# Mutating a nanobody against a SAF domain-containing protein

The target is a SAF domain-containing protein from Pseudomonadota.

Target sequence: MKTAWQALGQVDYAVKSSEQGNLKFRRSLYFVKDLQPGDLITPDAVRSVRPAFGLAPKYLASILGCRLVQPVTYGCPVTWEVLDKTAG

Starting nanobody, numbered sequentially along its chain: QVQLVETGGGLVQAGGSLRLSCAASGSTSSVRRYGWFRQAPGKEREFVATIRWRSGEAYYADSVKGRFTISRDNGKNMVYLQMHSLKPEDTAIYYCAAIEWPYDYYSPPTTYWGQGTQVTVSS

Predicted complex (target, then binder):
């Protein structure tokens, strides 16, 4: 999966607020460890970085302590589909 | 809806302690977690701590682990943040968050925010 920081090189001079331009400036959650199904998301496994291809940073409080339902690798954005949402 | 009111902020010297309180009211039965976030001037709001309402299990940002403790009082609908060994970099507006989880698994949780309480740590 392509990492979020690689997308930052596509700044558009003419546009101050587009969906793509806004995503470049906003932070979101990314995995910073390889994790397997059943592993818990701990604070050291996730970082808030640009751009906003993962969950918004406010969701960190919602996902800590949740378990994964599929494998993830370093640099992948955090998404709801990889989490066991039933644990809350 | 959920209403949150933070109290306990103030000015404190580095190395000092403060205890923040968050009173939750309204329709809280679907709130599964509470948390604290903070926002320093010119910075984005950042995660500090979260607590699972039922179990009391808590998680902390690395920057505050060992110094801050989140807790709750189920009977009073109160959430607390006990802060010790405060540093100037802890200066921020601290926001309580309530996280209401939908019963379906396809919608993201709803986050309710308080108005915030200022914490200022002088050197």
């Amino acid at each position: 999966m392509k990492t979020a920081w690689q997308a930052l090189g596509q700044v558009d001079y003419a546009v101050k607020s587009s969906e793509q331009g806004n995503l470049k400036f906003r932070r979101s959650l990314y995995f910073v460890k390889d994790l397997q199904p059943g592993d818990l998301i701990t604070p050291d496994a996730v970082r808030s970085v640009r751009p906003a291809f993962g969950l918004a940073p406010k969701y960190l409080a919602s996902i800590l302590g949740c378990r994964l339902v599929q494998p993830v690798t370093y640099g992948c954005p955090v998404t709801w589909e990889v989490l066991d949402k039933t644990a809350g | 809806q959920v209403q949150l009111v933070e109290t306990g902020g103030g000015l404190v010297q580095a190395g000092g302690s403060l205890r923040l309180s968050c009173a939750a009211s309204g329709s809280t039965s679907s709130v599964r977690r509470y948390g604290w976030f903070r926002q320093a001037p010119g910075k984005e709001r950042e995660f500090v701590a979260t607590i699972r309402w039922r179990s009391g299990e808590a998680y902390y940002a690395d920057s505050v682990k060992g110094r801050f403790t989140i807790s709750r009082d189920n009977g009073k609908n109160m959430v607390y943040l006990q802060m010790h060994s405060l540093k100037p970099e802890d200066t921020a507006i601290y926001y309580c968050a309530a996280i209401e989880w939908p019963y379906d698994y396809y919608s993201p949780p709803t986050t309710y925010w308080g108005q915030g309480t200022q914490v200022t740590v002088s050197s």

All structures and binding effects here are computed estimates that only experiments could confirm.

1. What happens when the binder takes R32K in CDR1 and W101L in CDR3? Arg32 hydrogen-bonds to the backbone of target Thr86, while Trp101 lies against target Ser62, Trp80, Lys85 and Gly88 and bonds to the Lys85 backbone. The mutant ranks far lower than the starting design, which remains the incumbent. No reliable bound structure emerges. Lysine has fewer hydrogen-bond donors than arginine, and leucine lacks tryptophan's broad ring, so either mutation could be responsible.

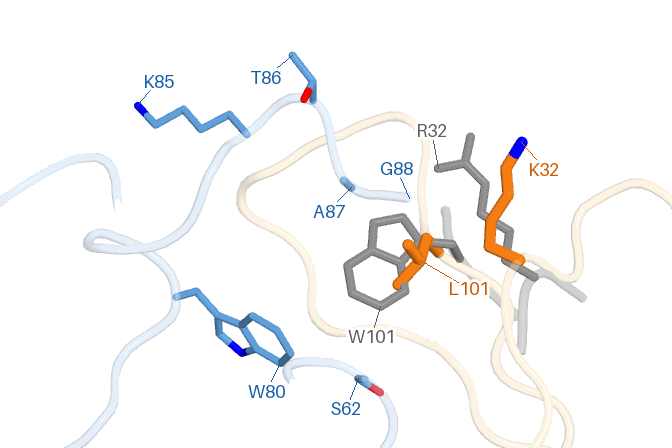
R32K and W101L near target Ser62, Trp80, Lys85 and Thr86, with old side chains in gray, new ones in orange and target residues in blue. Here and below, any dashes link polar atoms that lie close in one sampled model; the text goes by what most predictions agree on, which may be fewer bonds.

2. How does W101L fare when paired with Y105L? Both sit in CDR3 and share target Lys85: Trp101 bonds to its backbone, while Tyr105 uses its own backbone to bond to it and leans on both it and target Thr86. The pair comes out far behind in the prediction, with no dependable placement on the target. Losing two aromatic rings may remove too much contact surface, though neither mutation is tested alone.

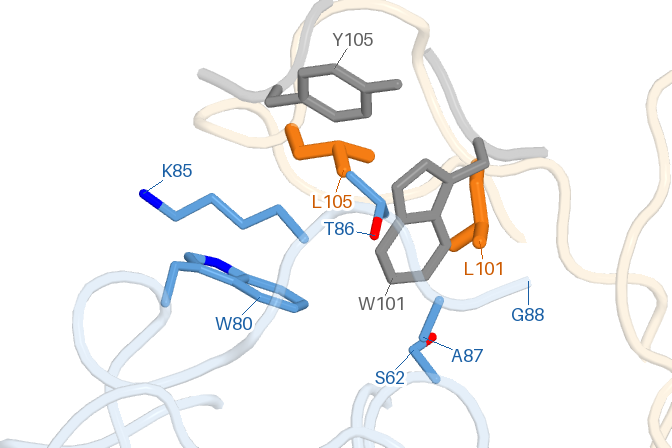
W101L and Y105L beside target Ser62, Trp80, Lys85 and Thr86.

3. Does Y106F, which removes a hydroxyl from CDR3, make a difference? The binder's Tyr106 only grazes target Lys85. The mutant ranks about level with the incumbent and is not kept. Phenylalanine brushes the same lysine just as lightly, suggesting that the hydroxyl contributes little to the interface.

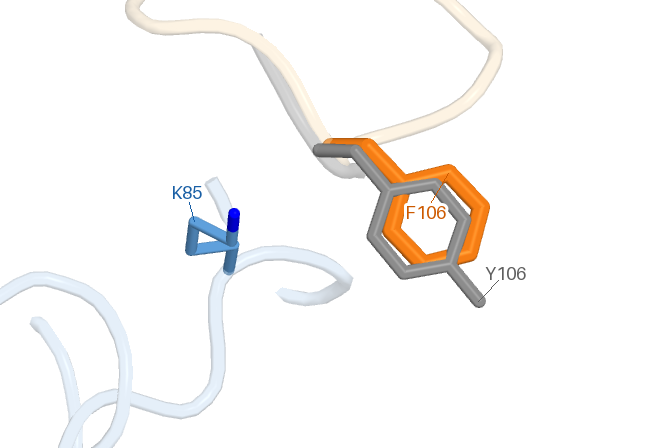
Y106F next to target Lys85.

4. What do R33Y in CDR1 and T50L in CDR2 do together? Arg33 hydrogen-bonds to the target backbone at Ala61, Leu64 and Gly88 and touches target Ser62. Thr50 also bonds to the backbone of target Ala61, resting against it and Leu64. The combination is predicted to diminish binding sharply, and its binding mode is uncertain. Tyrosine cannot reproduce arginine's fan of donors, and leucine has no hydroxyl, so lost backbone bonds are a plausible cause.

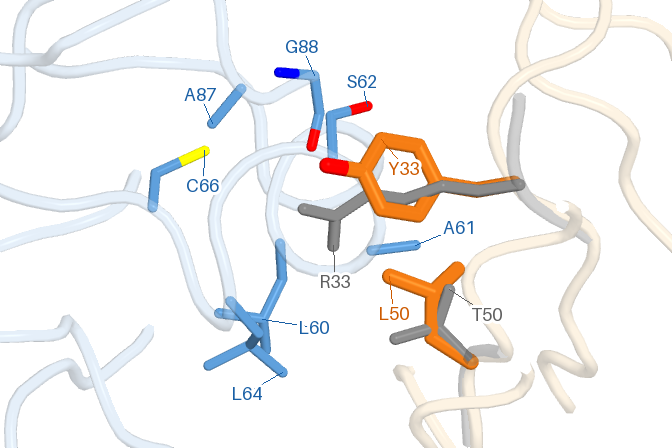
R33Y and T50L, overlaid on the earlier design's pose, near target Ala61, Ser62, Leu64 and Gly88.

5. What follows from placing smaller polar residues in CDR2 and CDR3 with Y59N and I99S? The binder's Tyr59 covers target Pro43, Leu64 and Gly65, whereas its Ile99 just reaches target Ala61 and Ser62. This mutant ranks far lower and cannot be placed with confidence. Both mutations remove nonpolar surface that probably helps shield the target from water, but their effects cannot be separated.

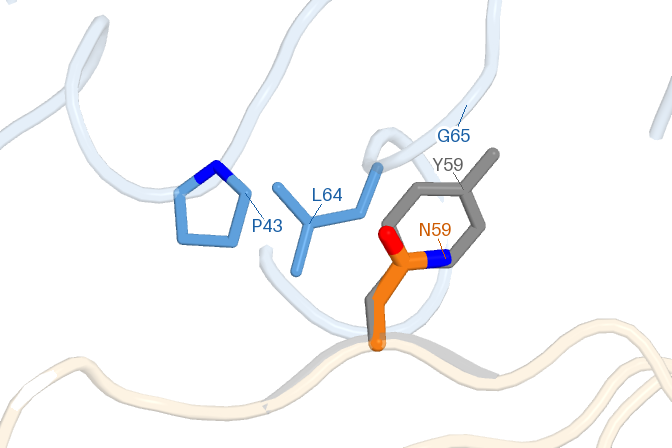
Y59N, superimposed on the earlier design's pose, with target Pro43, Leu64 and Gly65.

6. How does W101Y, an exchange of aromatic rings in CDR3, affect the design? Trp101 spans target Ser62, Trp80, Lys85 and Gly88, with a hydrogen bond to the Lys85 backbone. The mutation is predicted to boost binding, and this mutant becomes the incumbent. Tyr101 gives up target Trp80 and Lys85 but stays against Ser62 and Gly88 and bonds to the Ser62 backbone. The binder's Arg52 also gains a bond to the backbone of target Gly88. A smaller ring with a well-placed hydroxyl seems to suit this spot better than wider coverage.

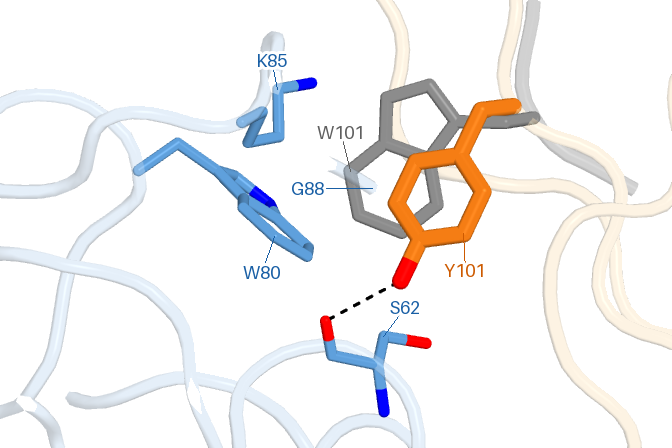
W101Y among target Ser62, Trp80, Lys85 and Gly88.

7. What if Y59D puts an acid into CDR2? The ring of the binder's Tyr59 sits on target Pro43, Leu64 and Gly65. The mutant falls far behind the incumbent in the prediction, and no trustworthy complex is found. A short, charged side chain is probably a poor partner for this nonpolar patch, a reading that also fits the mutant containing Y59N.

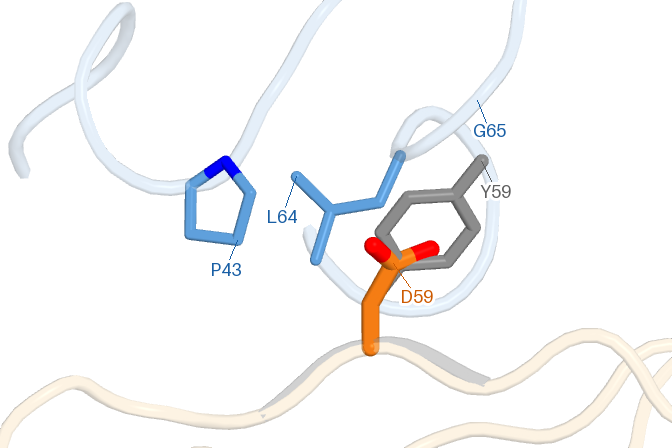
Y59D, laid over the earlier design's pose, facing target Pro43, Leu64 and Gly65.

8. How much does one methyl group matter when T50S removes it from CDR2? In the incumbent, Thr50 touches target Ala61 and hydrogen-bonds to its backbone. The mutant ranks far lower, with its contacts left unresolved. Serine retains a hydroxyl, so threonine's methyl may be needed to fill space or to hold that hydroxyl in a bonding orientation.

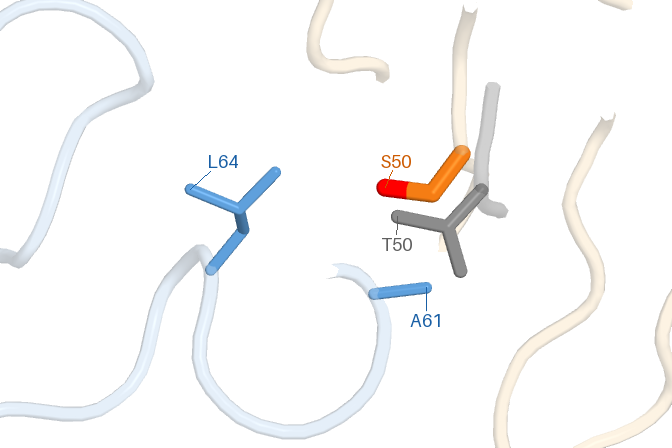
T50S alongside target Ala61 and Leu64.

9. What is the effect of R52H in CDR2? Arg52 bridges two stretches of target backbone, hydrogen-bonding at Gly65 and Gly88. Histidine is predicted to diminish binding greatly, and the nanobody has no well-defined position on the target. Being shorter and mostly uncharged, histidine probably cannot reach both sites.

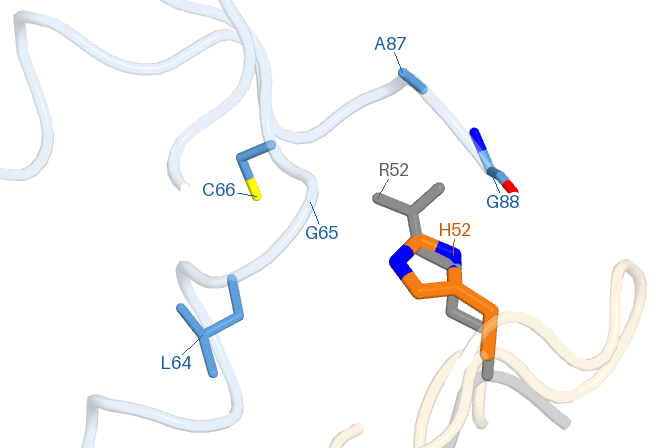
R52H with target Leu64, Gly65, Cys66, Ala87 and Gly88.

10. Where does Y105Q, trading a CDR3 ring for a flexible amide, leave the design? In the incumbent, Tyr105 rests against target Lys85 and Thr86. The mutant comes out ahead in the prediction, so Y105Q is carried forward with W101Y. The ring's packing is gone, but the backbone of Gln105 bonds to target Lys85, and the binder's Arg32 bonds to the backbone of target Thr86. The starting design has both of these bonds, and glutamine may let the loops settle so that they form again.

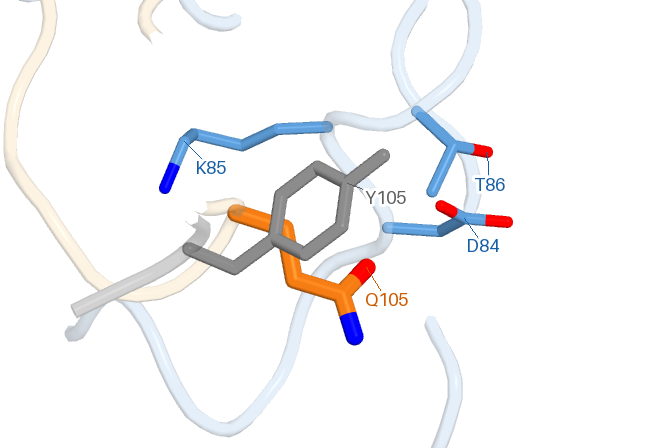
Y105Q beside target Asp84, Lys85 and Thr86.

11. What happens when R32W and R33F turn two CDR1 neighbours aromatic? Both arginines hydrogen-bond to target backbone, the first at Thr86 and the second at Ala61, Leu64 and Gly88. The double mutant ranks far lower and yields no credible bound arrangement. Exposed backbone carbonyls favor flexible donors, which these bulky rings probably cannot replace, although the share of each mutation is unknown.

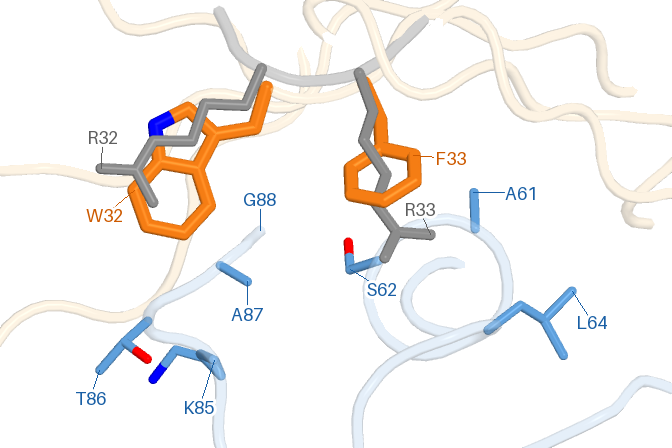
R32W and R33F, overlaid on the earlier design's pose, near target Ala61, Leu64, Thr86 and Gly88.

12. How does CDR3 respond to P108L? The binder's Pro108 nestles against two aromatic residues of the target, Tyr59 and Trp80. The mutation is predicted to diminish binding and is dropped. Leu108 keeps only the contact with target Trp80. In addition, the binder's Pro109 parts from target Tyr59, and its Trp113 from target Lys58. These wider losses suggest that leucine shifts the loop away from the target helix.

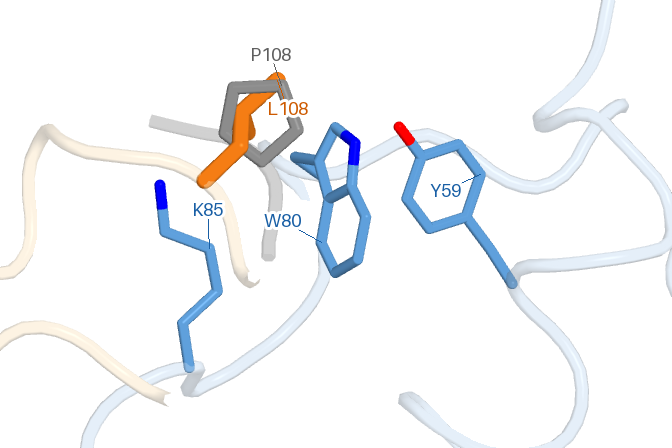
P108L with target Tyr59, Trp80 and Lys85.

13. What does R33K do, given that it preserves the positive charge in CDR1? Arg33 ties together the backbones of target Ala61, Leu64 and Gly88. The lysine mutant comes out far behind in the prediction, and its interface cannot be reliably modelled. Charge alone appears insufficient. Arginine's flat guanidinium spreads its donors over three nitrogens, while lysine offers a single amino group.

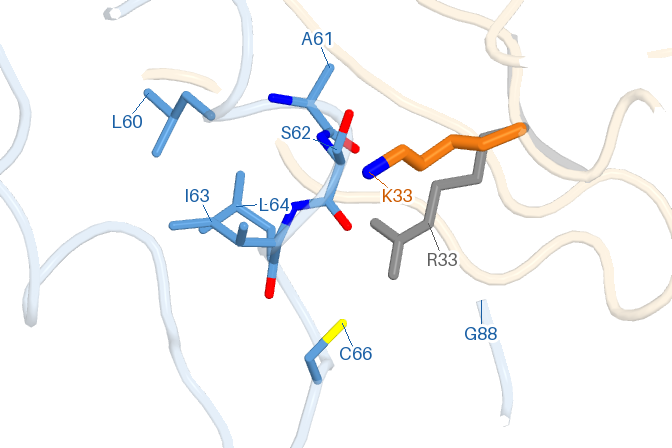
R33K, superimposed on the earlier design's pose, among target residues including Ala61, Leu64 and Gly88.

14. What comes of trimming a CDR2 side chain to a methyl group with R52A? Arg52 donates hydrogen bonds to the backbone of target Gly65 and Gly88. The mutant ranks far lower, with no convincing fit to the target. Alanine's side chain can make neither bond. Taken with R52H, this points to a need for arginine's length and donors.

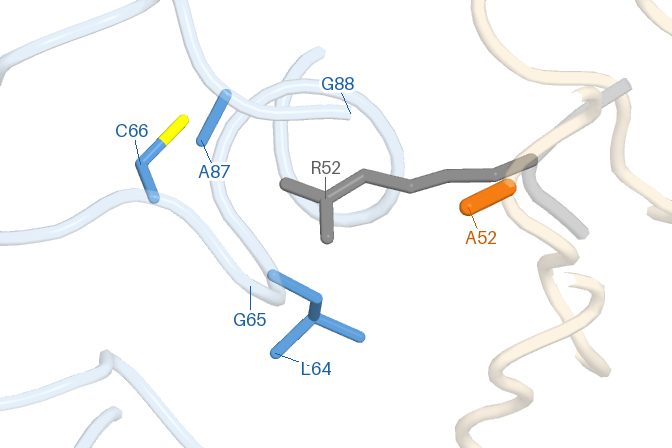
R52A near target Gly65, Cys66, Ala87 and Gly88.

15. What if an arginine in CDR1 and a tyrosine in CDR2 trade places through R32Y and Y59R? The binder's Arg32 bonds to the backbone of target Thr86, and its Tyr59 lies over target Pro43, Leu64 and Gly65. The swap is predicted to diminish binding severely, and the new contacts are too uncertain to describe. Putting a charge on the nonpolar patch may be costly, as with Y59D, but losing Arg32 could also contribute.

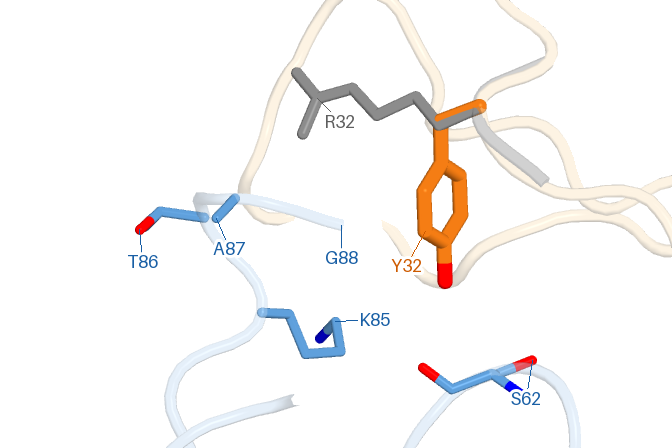
R32Y, laid over the earlier design's pose, with target Ser62 and Lys85 through Gly88.

16. How do two conservative CDR3 mutations, I99L and Q105N, play out? In the incumbent, Ile99 presses on target Ala61 and Ser62, and the backbone of Gln105 bonds to target Lys85. The mutant lands far behind in the prediction, without a clear binding geometry. Moving a branch point might spoil a close fit, and shortening the amide side chain might alter the loop, but the contacts do not explain so large a drop.

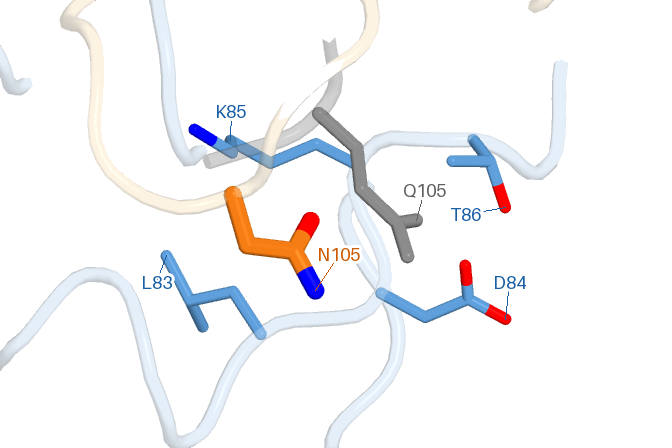
Q105N beside target Leu83, Asp84, Lys85 and Thr86.

17. What results from combining P108R and T111I in CDR3? Pro108 contacts target Tyr59 and Trp80, while the binder's Thr111 has no consistent partner. This mutant ranks higher and becomes the incumbent, adding both mutations to W101Y and Y105Q. Arg108 keeps both aromatic contacts, and Ile111 now meets target Lys58 and Tyr59, although the binder's Trp113 loses touch with that lysine. Arginine may lie along the rings in a way that leucine does not, and isoleucine adds nonpolar surface. Neither mutation can be credited alone.

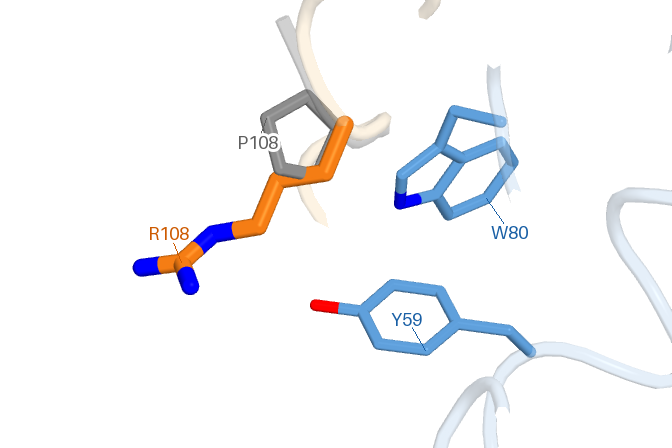
P108R next to target Tyr59 and Trp80.

18. How does the design fare with two shorter side chains, R52T in CDR2 and I111V in CDR3? Arg52 bonds to the target backbone at Gly65 and Gly88, and Ile111 leans on target Lys58 and Tyr59. The pair is predicted to diminish binding steeply, leaving the complex poorly defined. The other replacements of Arg52 make R52T the likelier cause, though valine may also give up some packing.

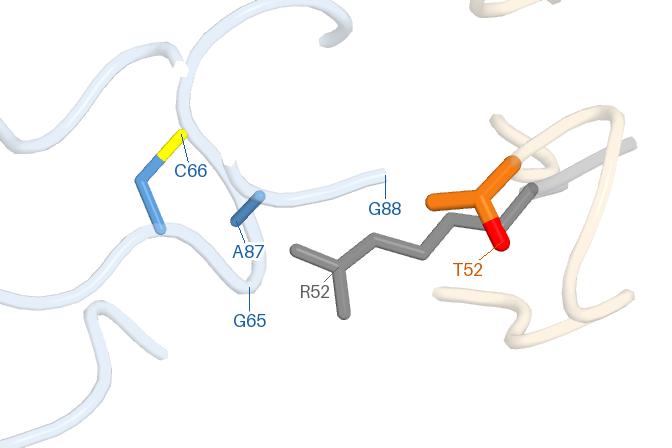
R52T with target Gly65, Cys66, Ala87 and Gly88.

19. What does S107I change by adding nonpolar bulk to CDR3? Ser107 makes only glancing contact with target Lys85. The mutant ranks lower, so the incumbent stands. Ile107 finds no lasting partner, and the binder's Pro109 loses its contact with target Lys85, while its Arg33 gains one with target Ser62. The branched side chain may disturb the loop without adding any packing of its own.

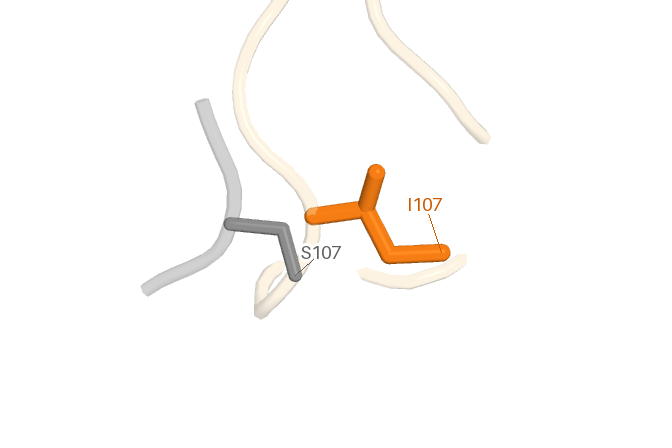
S107I, with no target residue near enough to be drawn.

The best design overall carries W101Y, Y105Q, P108R and T111I, all in CDR3. It ranks far higher than the starting nanobody, and its interface is predicted with moderate confidence.

Final sequence: QVQLVETGGGLVQAGGSLRLSCAASGSTSSVRRYGWFRQAPGKEREFVATIRWRSGEAYYADSVKGRFTISRDNGKNMVYLQMHSLKPEDTAIYYCAAIEYPYDQYSRPTIYWGQGTQVTVSS

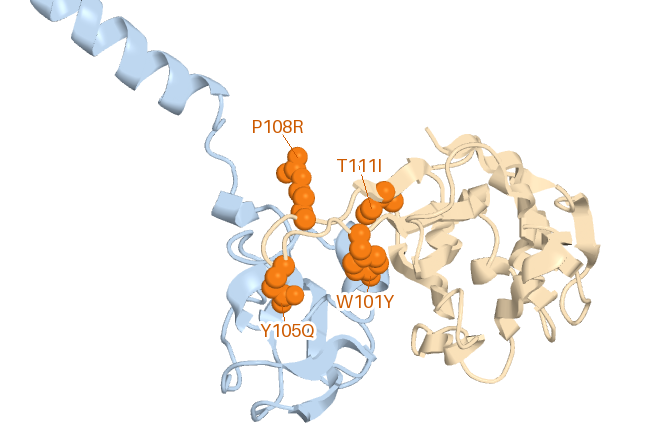
The whole final complex, with the target in pale blue, the binder in pale orange and side chains that differ from the start as orange spheres.

The predictions favor a binder that hydrogen-bonds to the target's backbone, both from Ala61 to Gly65 and along the end of the chain from Thr86 to Gly88. On the binder, this calls for arginine at positions 33 and 52 and threonine at 50, where even related residues rank far lower. Arg32 joins this network, though it is only ever replaced alongside another mutation.

Around these bonds, the modelled interface relies on close packing. The binder's Tyr59 covers target Pro43, Leu64 and Gly65, and its Ile99 meets target Ala61 and Ser62. Its framework residues Phe37 and Phe47, which are never varied, together lie against target Lys58, Leu60, Ala61 and Leu64.

In CDR3, the predictions prefer tyrosine at 101 for its bond to target Ser62, and glutamine at 105, where the binder's backbone engages target Lys85. They also favor Arg108 and Ile111 as a pair against target Lys58, Tyr59 and Trp80, with the binder's Pro109 packed alongside. They argue against shortening or replacing the backbone-binding arginines, removing the methyl of Thr50, putting charged or small polar residues at binder position 59, and introducing isoleucine at 107 or leucine at 108.